# Minibinder substitutions against protein-L-isoaspartate O-methyltransferase

The target is protein-L-isoaspartate O-methyltransferase from Petrotoga mobilis.

Target sequence: MDFEKESRMMVEYQLKRRGISDEKVLNAFLKVKRHLFVPKDLERYAYDDCPLPIGEGQTISQPYIIGLMLQLLELRENDVVLEIGTGSGYQTALLAEIVRLVYTIERNETLAQRAKNKFEELGYKNIVLEVGDGTKGWTKEEIEFDGIIVSAAAPKVPEPLFSQLKIGGRMVIPIGSRTFQRLHKITKLEDGNMKVEYSDGCMFVPLIGEYGW

Starting binder sequence: MDLEEIYENMQAFMHKFDGKKYVEFFQFDENGKLKKRKVIELPESDNDLSEEEWEALFEELLEEFLAEQ

Here is the predicted structure of the unmutated complex.
């Protein structure tokens, strides 16, 4: 199996040709080896344009939807970003290749420990991971983020997450019912108000927590 | 399998390709193995669909996906 070739094909056909053009995002996809974040017996499917199971009832997301969400965030190399739902750690690693510092929250202790081990093995020094209810935001200290990404659907924007967004910061989150959501791009304006831009309809797994489901 | 369990094992994402819009549905079994996958071309619609009309369209496509076998 030639994973390097599979990675280049994924970037060309699943990302570039579907409108993902942010070079920082595309380069991150080329650097982060997706096959290292899936179960060993599923490595041959790692570069398919499909979510894959990672245990604990969770999946590693479709490459395309990750690329779209990362592009919508308008990431910059000096950003500090919060991720809700560490999962396999794949999207976390993509973020870590792009921005200065990634904070990530995982509700499931088994997945969190697995991801933490993966980050150590791969040598990432700019990821801070905590186990907890991500809908409450980062509760270990007072902090605001340049970007927030939520890879699970909520019934409405979790107020703690919006409160932790910097002025001019962006949040990408699916919002809607259990069966129909729209991807929201949220910007915190100078006056503290929320600007909402809608993207396409989608169906994500539910965001479980006090300010989610 | 009840409806809630079915939805918990599904994901769906829209994309554009060559000027057309599509939705792609993924359905997994209880062990996380891909059970069914389908790309459905969206009808050409103007941008005036209300939130309710959009939700109804998406639910119709979801029902079509689940009924196919």

All structures and binding effects described here are computed, not measured.

## F58N

Is binding lost with F58N?

Result: Yes, predicted binding declines. Phe58, in the binder's second helix, rests against target Phe180, Cys202 and Met203. Asparagine trades these contacts for a hydrogen bond to the backbone of target Thr179, probably poor compensation for leaving a hydrophobic patch uncovered.

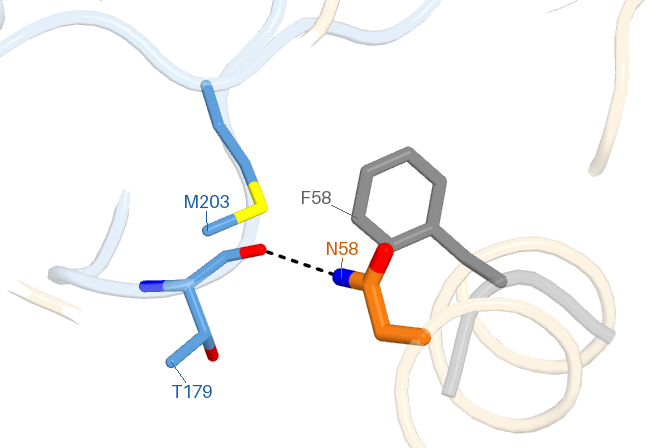
F58N near target Thr179 and Met203, with the old binder overlaid on the new pose (old side chain gray, new orange, target residues blue). Only one of the repeated predictions is pictured each time, with dashes for its possible hydrogen bonds; a bond that most other predictions lack is treated as absent in the text.

## K16W

How would you characterise the effect of K16W on binding?

Result: Neutral, with predicted binding essentially unaltered. Lys16, on the binder's first strand, only grazes target Arg18. Tryptophan also brushes target Tyr64 and Asp200, but seems too peripheral to use its large ring.

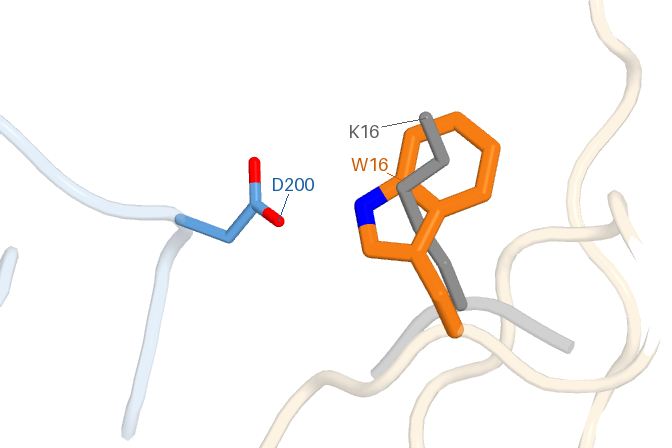
K16W beside target Asp200.

## A12S, F13M, F26I and F58K

Say we engineer in A12S, F13M, F26I and F58K. Gain, loss or no real change?

Result: A large predicted loss, with no reliable binding pose. In the parent sequence, first-strand Ala12 pairs backbones with target Met203, and neighbouring Phe13 contacts target Gln62, Ile65 and Phe204. Second-strand Phe26 covers target Cys50, Pro51 and Gln62. Removing both rings along with Phe58 probably costs too much packing, though no substitution can be singled out.

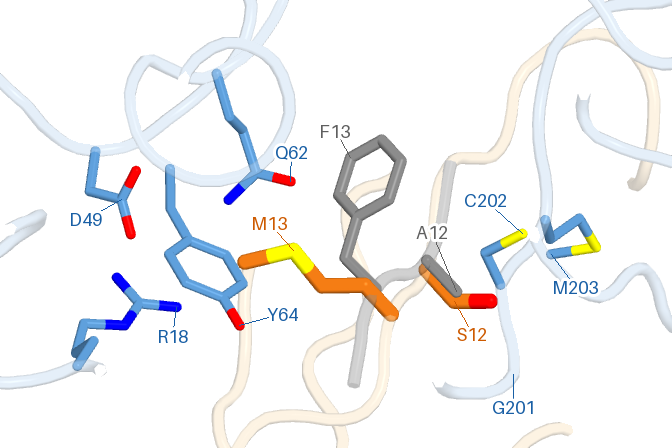
F13M and A12S near target Gln62, Tyr64, Cys202 and Met203.

## F58R and L62Q

Do F58R and L62Q together sacrifice binding strength?

Result: Yes, predicted strength falls sharply. Arg58 lies against target Thr179 and Met203 but gives up target Phe180 and Cys202. One turn along the helix, Gln62 loses leucine's marginal contact with target Met203. Polar side chains appear ill-suited to this patch.

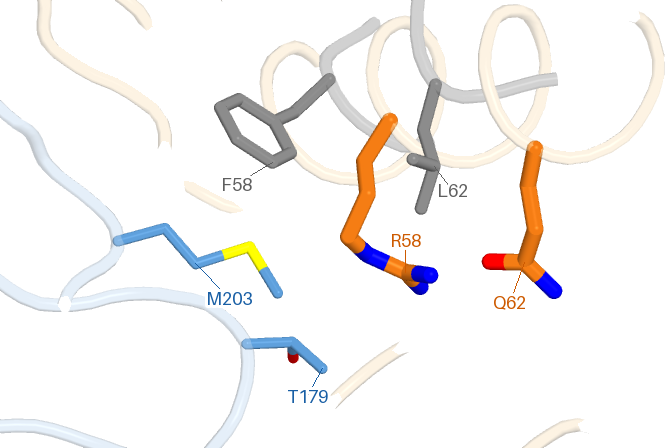
F58R and L62Q near target Thr179 and Met203, with the old binder overlaid on the new pose.

## E4R, E8D, L34G and F58D

Could E4R, E8D, L34G and F58D give the binder a tighter hold?

Result: No, the predicted hold is far looser and the pose is uncertain. In the parent sequence, first-helix Glu4 and Glu8 form salt bridges with target Arg178, and loop residue Leu34 touches target Cys50. Reversing a charge, removing the leucine side chain and placing an acid on the hydrophobic patch could each contribute.

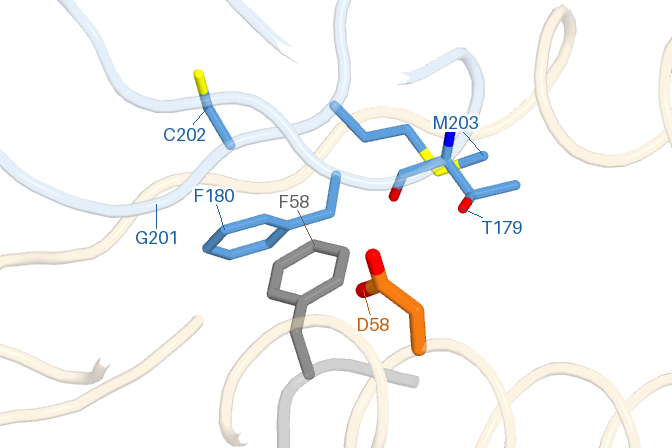
F58D overlaid on the earlier design's pose, near target Phe180, Cys202 and Met203.

## Q11K and E51Q

Is binding lost with Q11K and E51Q?

Result: Yes, predicted binding declines steeply. First-strand Gln11 sits against target Pro51 and Val205 and hydrogen-bonds to target Thr59; lysine keeps only the hydrogen bond. In the second helix, Gln51 loses glutamate's salt bridge with target Arg182. Either loss could matter.

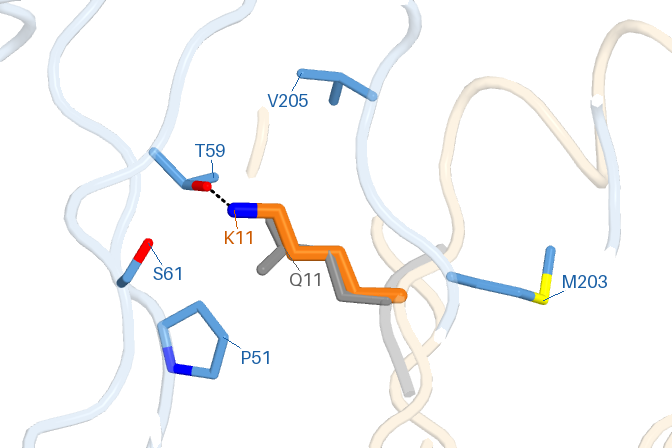
Q11K among target Pro51, Thr59 and Val205.

## E51P

What effect does E51P have on binding?

Result: Predicted binding is about the same. Proline merely brushes target Arg182, so the salt bridge appears dispensable. This suggests, without proving it, that Q11K drove the previous loss.

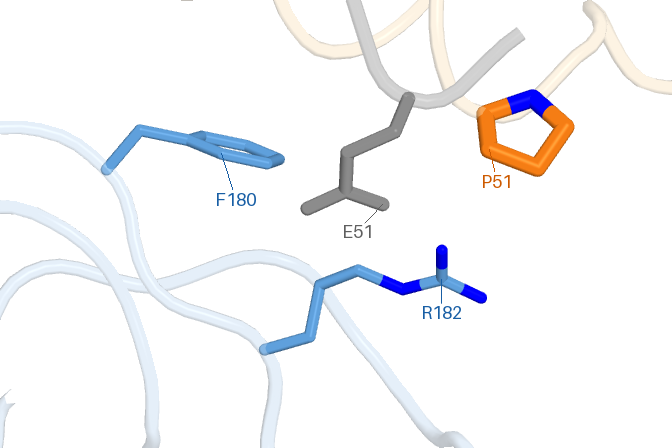
E51P beside target Phe180 and Arg182.

## F58W

Say we engineer F58W into the binder. Gain, loss or no real change?

Result: A predicted gain, and this mutant becomes the parent sequence. Tryptophan retains the contacts with target Phe180, Cys202 and Met203, reaches target Gly201 and hydrogen-bonds to the backbone of target Thr179. Asparagine also bonded to that backbone, so the advantage probably lies in combining the bond with a broad aromatic surface.

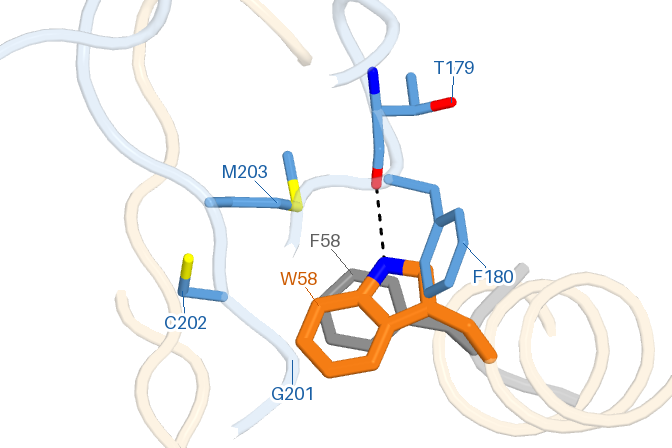
F58W among target Thr179, Phe180, Gly201, Cys202 and Met203.

## M10F

Does M10F sacrifice binding strength?

Result: Yes, predicted strength drops. In the loop before the binder's first strand, methionine and phenylalanine both lean on target Met203. The contacts do not explain the difference.

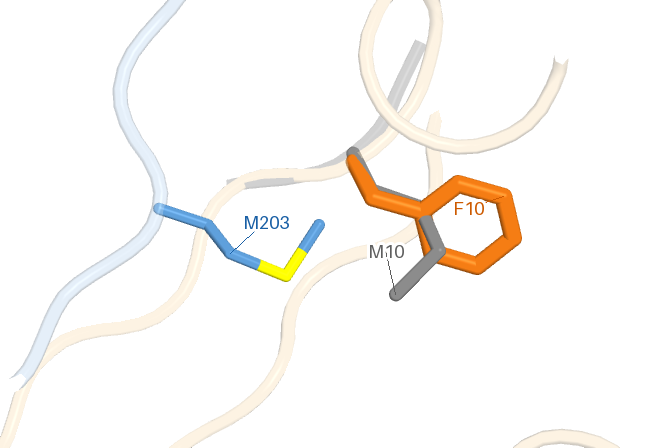
M10F beside target Met203.

## Q11W and K16Y

Could Q11W and K16Y tighten the binder's hold?

Result: No, the modelled hold is much looser. Trp11 still hydrogen-bonds to target Thr59, but moves from target Pro51 to Phe204 and Val205. Tyr16 only skims target Asp200. Since position 16 tolerated tryptophan, Q11W is the likelier cause.

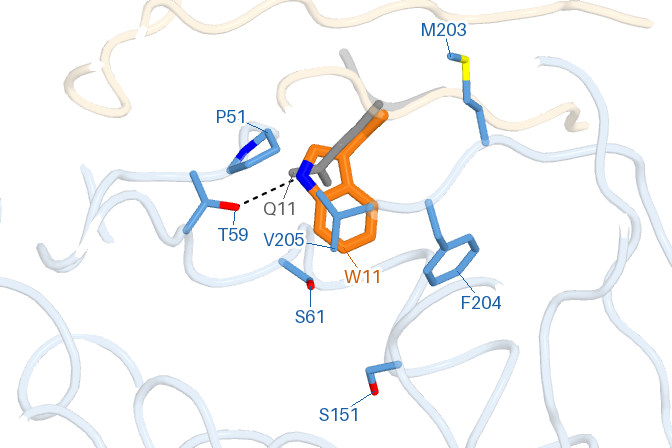
Q11W among target Pro51, Thr59, Phe204 and Val205.

## E8D, H15Y, F26Y and E55Y

Is binding lost with E8D, H15Y, F26Y and E55Y?

Result: No, predicted binding is preserved. Asp8 keeps the salt bridge with target Arg178, first-strand Tyr15 keeps histidine's contacts with target Arg18 and Tyr64, and second-helix Tyr55 stays against target Phe180. Tyr26 still covers target Cys50 and Pro51, and adds hydrogen bonds to target Gln62 and the Asp49 backbone. The extra bonds bring no evident net benefit, and the parent sequence stays.

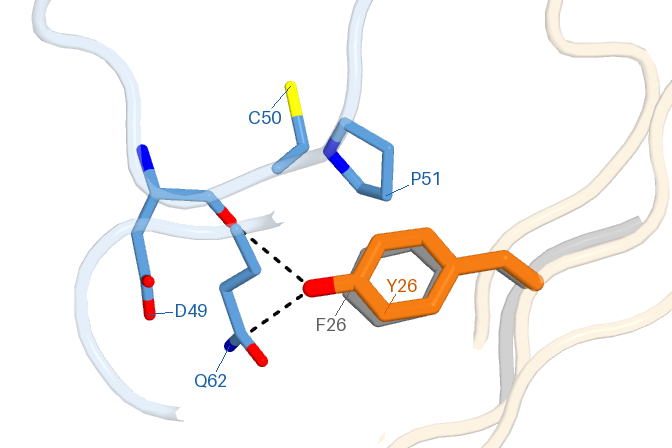
F26Y among target Asp49, Cys50, Pro51 and Gln62.

## E24H and E51F

How would you characterise the effect of E24H with E51F?

Result: Favourable. Predicted binding improves, and both substitutions enter the parent sequence. On the second strand, His24 gives up a hydrogen bond to target Gln62 but removes a negative charge near target Asp49. Phe51 exchanges the salt bridge for packing against target Phe180 and Arg182. Reduced repulsion, added packing or both may be responsible.

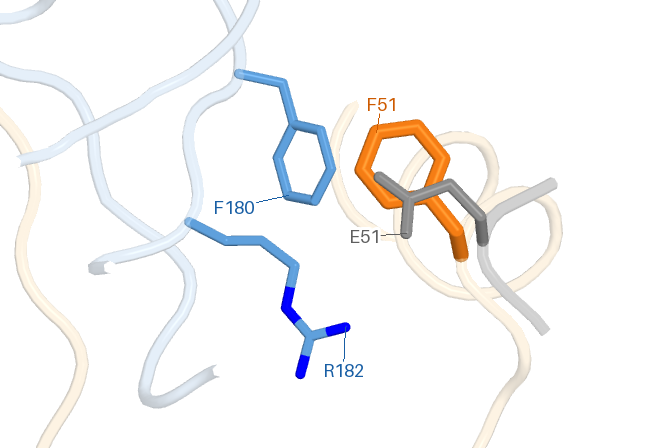
E51F beside target Phe180 and Arg182.

## Y7K, F28I, G32A and W54E

Say we introduce Y7K, F28I, G32A and W54E. Gain, loss or no real change?

Result: A predicted gain, and all four are carried forward. In the second helix, Trp54 only grazed target Phe180. Glu54 rests against it, forms a salt bridge with target Arg182 and hydrogen-bonds to the backbone of target Gly201. Loop residue Ala32 fits against target Pro53 and Gly57, where glycine offered little.

Meanwhile, first-helix Lys7 keeps target Thr179 but loses Met203, and second-strand Ile28 loosens the contact with target Pro51. The new contacts plausibly outweigh these losses, but the credit belongs to the set.

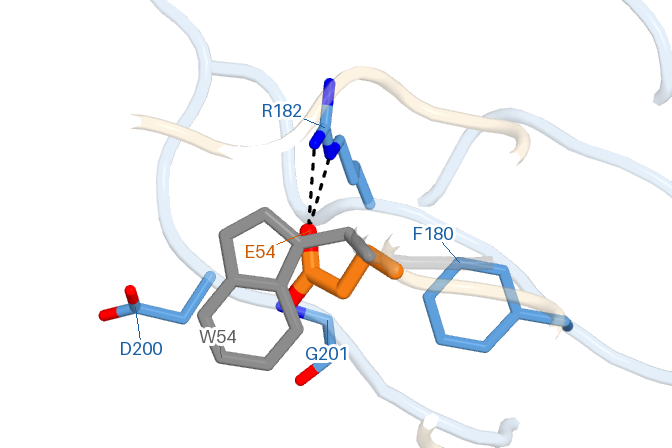
W54E among target Phe180, Arg182, Asp200 and Gly201.

## E8Q, Q11Y, M14I and I28W

Do E8Q, Q11Y, M14I and I28W sacrifice binding strength?

Result: Yes, predicted strength is greatly reduced. Gln8 loses the salt bridge with target Arg178, and Tyr11 loses the hydrogen bond to target Thr59. First-strand Ile14 shifts its backbone hydrogen bonding from target Tyr64 to Gly201, while Trp28 settles on target Pro51. The added packing apparently cannot offset the lost polar contacts.

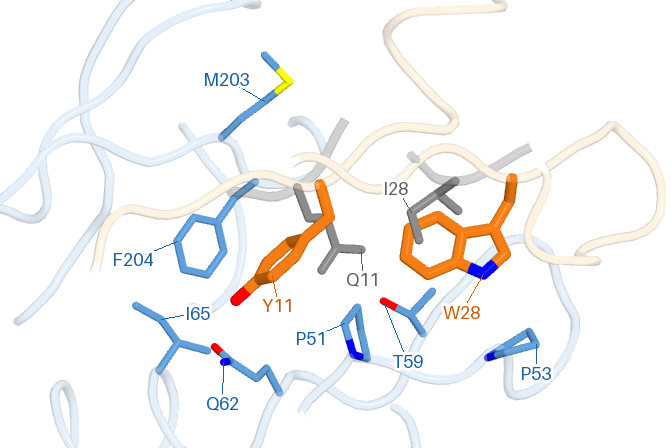
Q11Y and I28W near target Pro51, Pro53, Thr59 and Phe204.

## E8L, Q11F, F25Y and E54M

Could E8L, Q11F, F25Y and E54M give a tighter hold?

Result: No, a far looser hold is predicted. Leu8 and Met54 cannot form the salt bridges with target Arg178 and Arg182. Phe11 contacts target Pro51, Thr59 and Val205 without a hydrogen bond, and second-strand Tyr25 loses contact with target Met203. Stripping out several polar interactions is a likely cause.

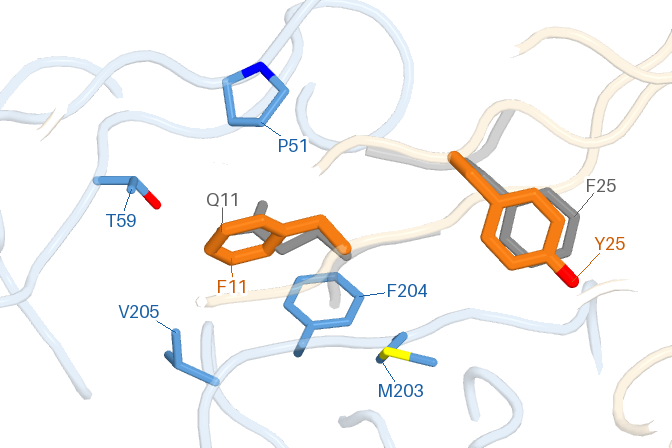
Q11F and F25Y near target Pro51, Thr59, Met203 and Val205.

## K16I and K33M

Is binding lost with K16I and K33M?

Result: No, predicted binding holds steady. Like lysine, Ile16 only brushes target Arg17 and Arg18. Loop residue Met33 makes closer contact with target Pro53, to no apparent advantage, so neither substitution is kept.

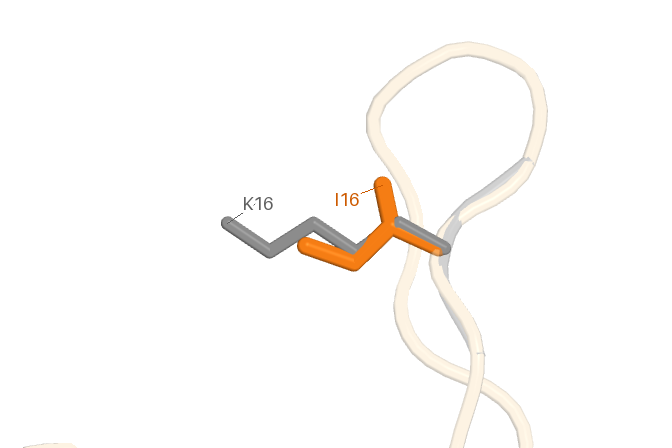
K16I, with no target residue close enough to be drawn.

## N9R, A12G, F13N and H24Q

What effect do N9R, A12G, F13N and H24Q have on binding?

Result: Unfavourable, as predicted binding suffers. First-helix position 9 and second-strand position 24 make little contact before or after. Gly12 keeps the backbone pairing with target Met203 but loses alanine's packing against it. Asn13 hydrogen-bonds to target Gln62 and touches Cys202, but abandons target Ile65 and Phe204. Lost hydrophobic contact on the first strand is the probable cause.

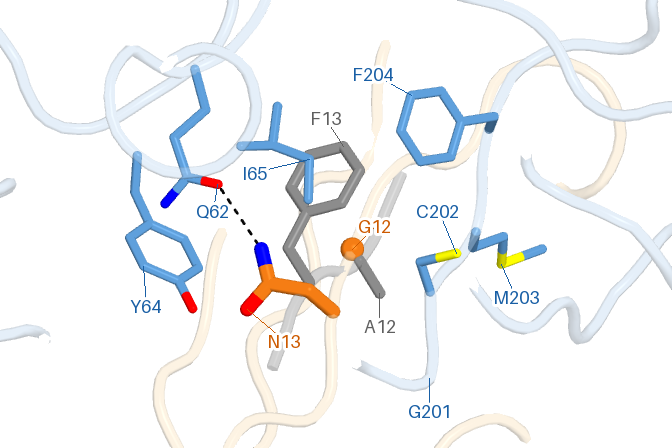
F13N and A12G near target Gln62, Ile65, Met203 and Phe204.

## What this target wants from a binder

The best design carries Y7K, E24H, F28I, G32A, E51F, W54E and F58W. It has a confidently modelled interface and is predicted to bind far better than the starting binder.

Final binder sequence: MDLEEIKENMQAFMHKFDGKKYVHFFQIDENAKLKKRKVIELPESDNDLSFEEEEALWEELLEEFLAEQ

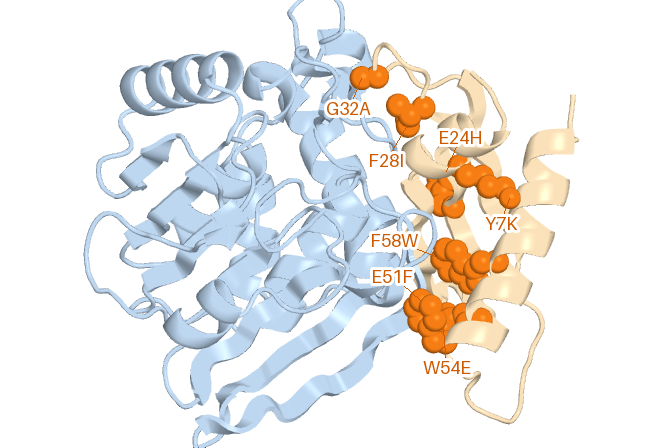
The final complex, with the target pale blue, the binder pale orange and side chains that differ from the start as orange spheres.

The predictions favour a large aromatic at binder position 58, with tryptophan the best tried, over target Phe180 and Gly201 to Met203. They also favour a first strand that pairs with target Met203 through Ala12, sets Phe13 against target Ile65 and Phe204, and offers Gln11 to target Pro51 and Thr59. Binder Phe26 and Phe51 extend the packing to target Pro51 and Phe180 respectively, while acids at positions 8 and 54 meet target Arg178 and Arg182. Apart from position 58, support for these choices comes from contacts and combined substitutions.

The predictions argue against small polar or charged residues at binder position 58, phenylalanine at 10 and possibly an acid near target Asp49. Every mutant replacing Gln11 fares far worse, though each carries other substitutions. Extra hydrophobic bulk at peripheral positions 16 and 33 brings no predicted benefit.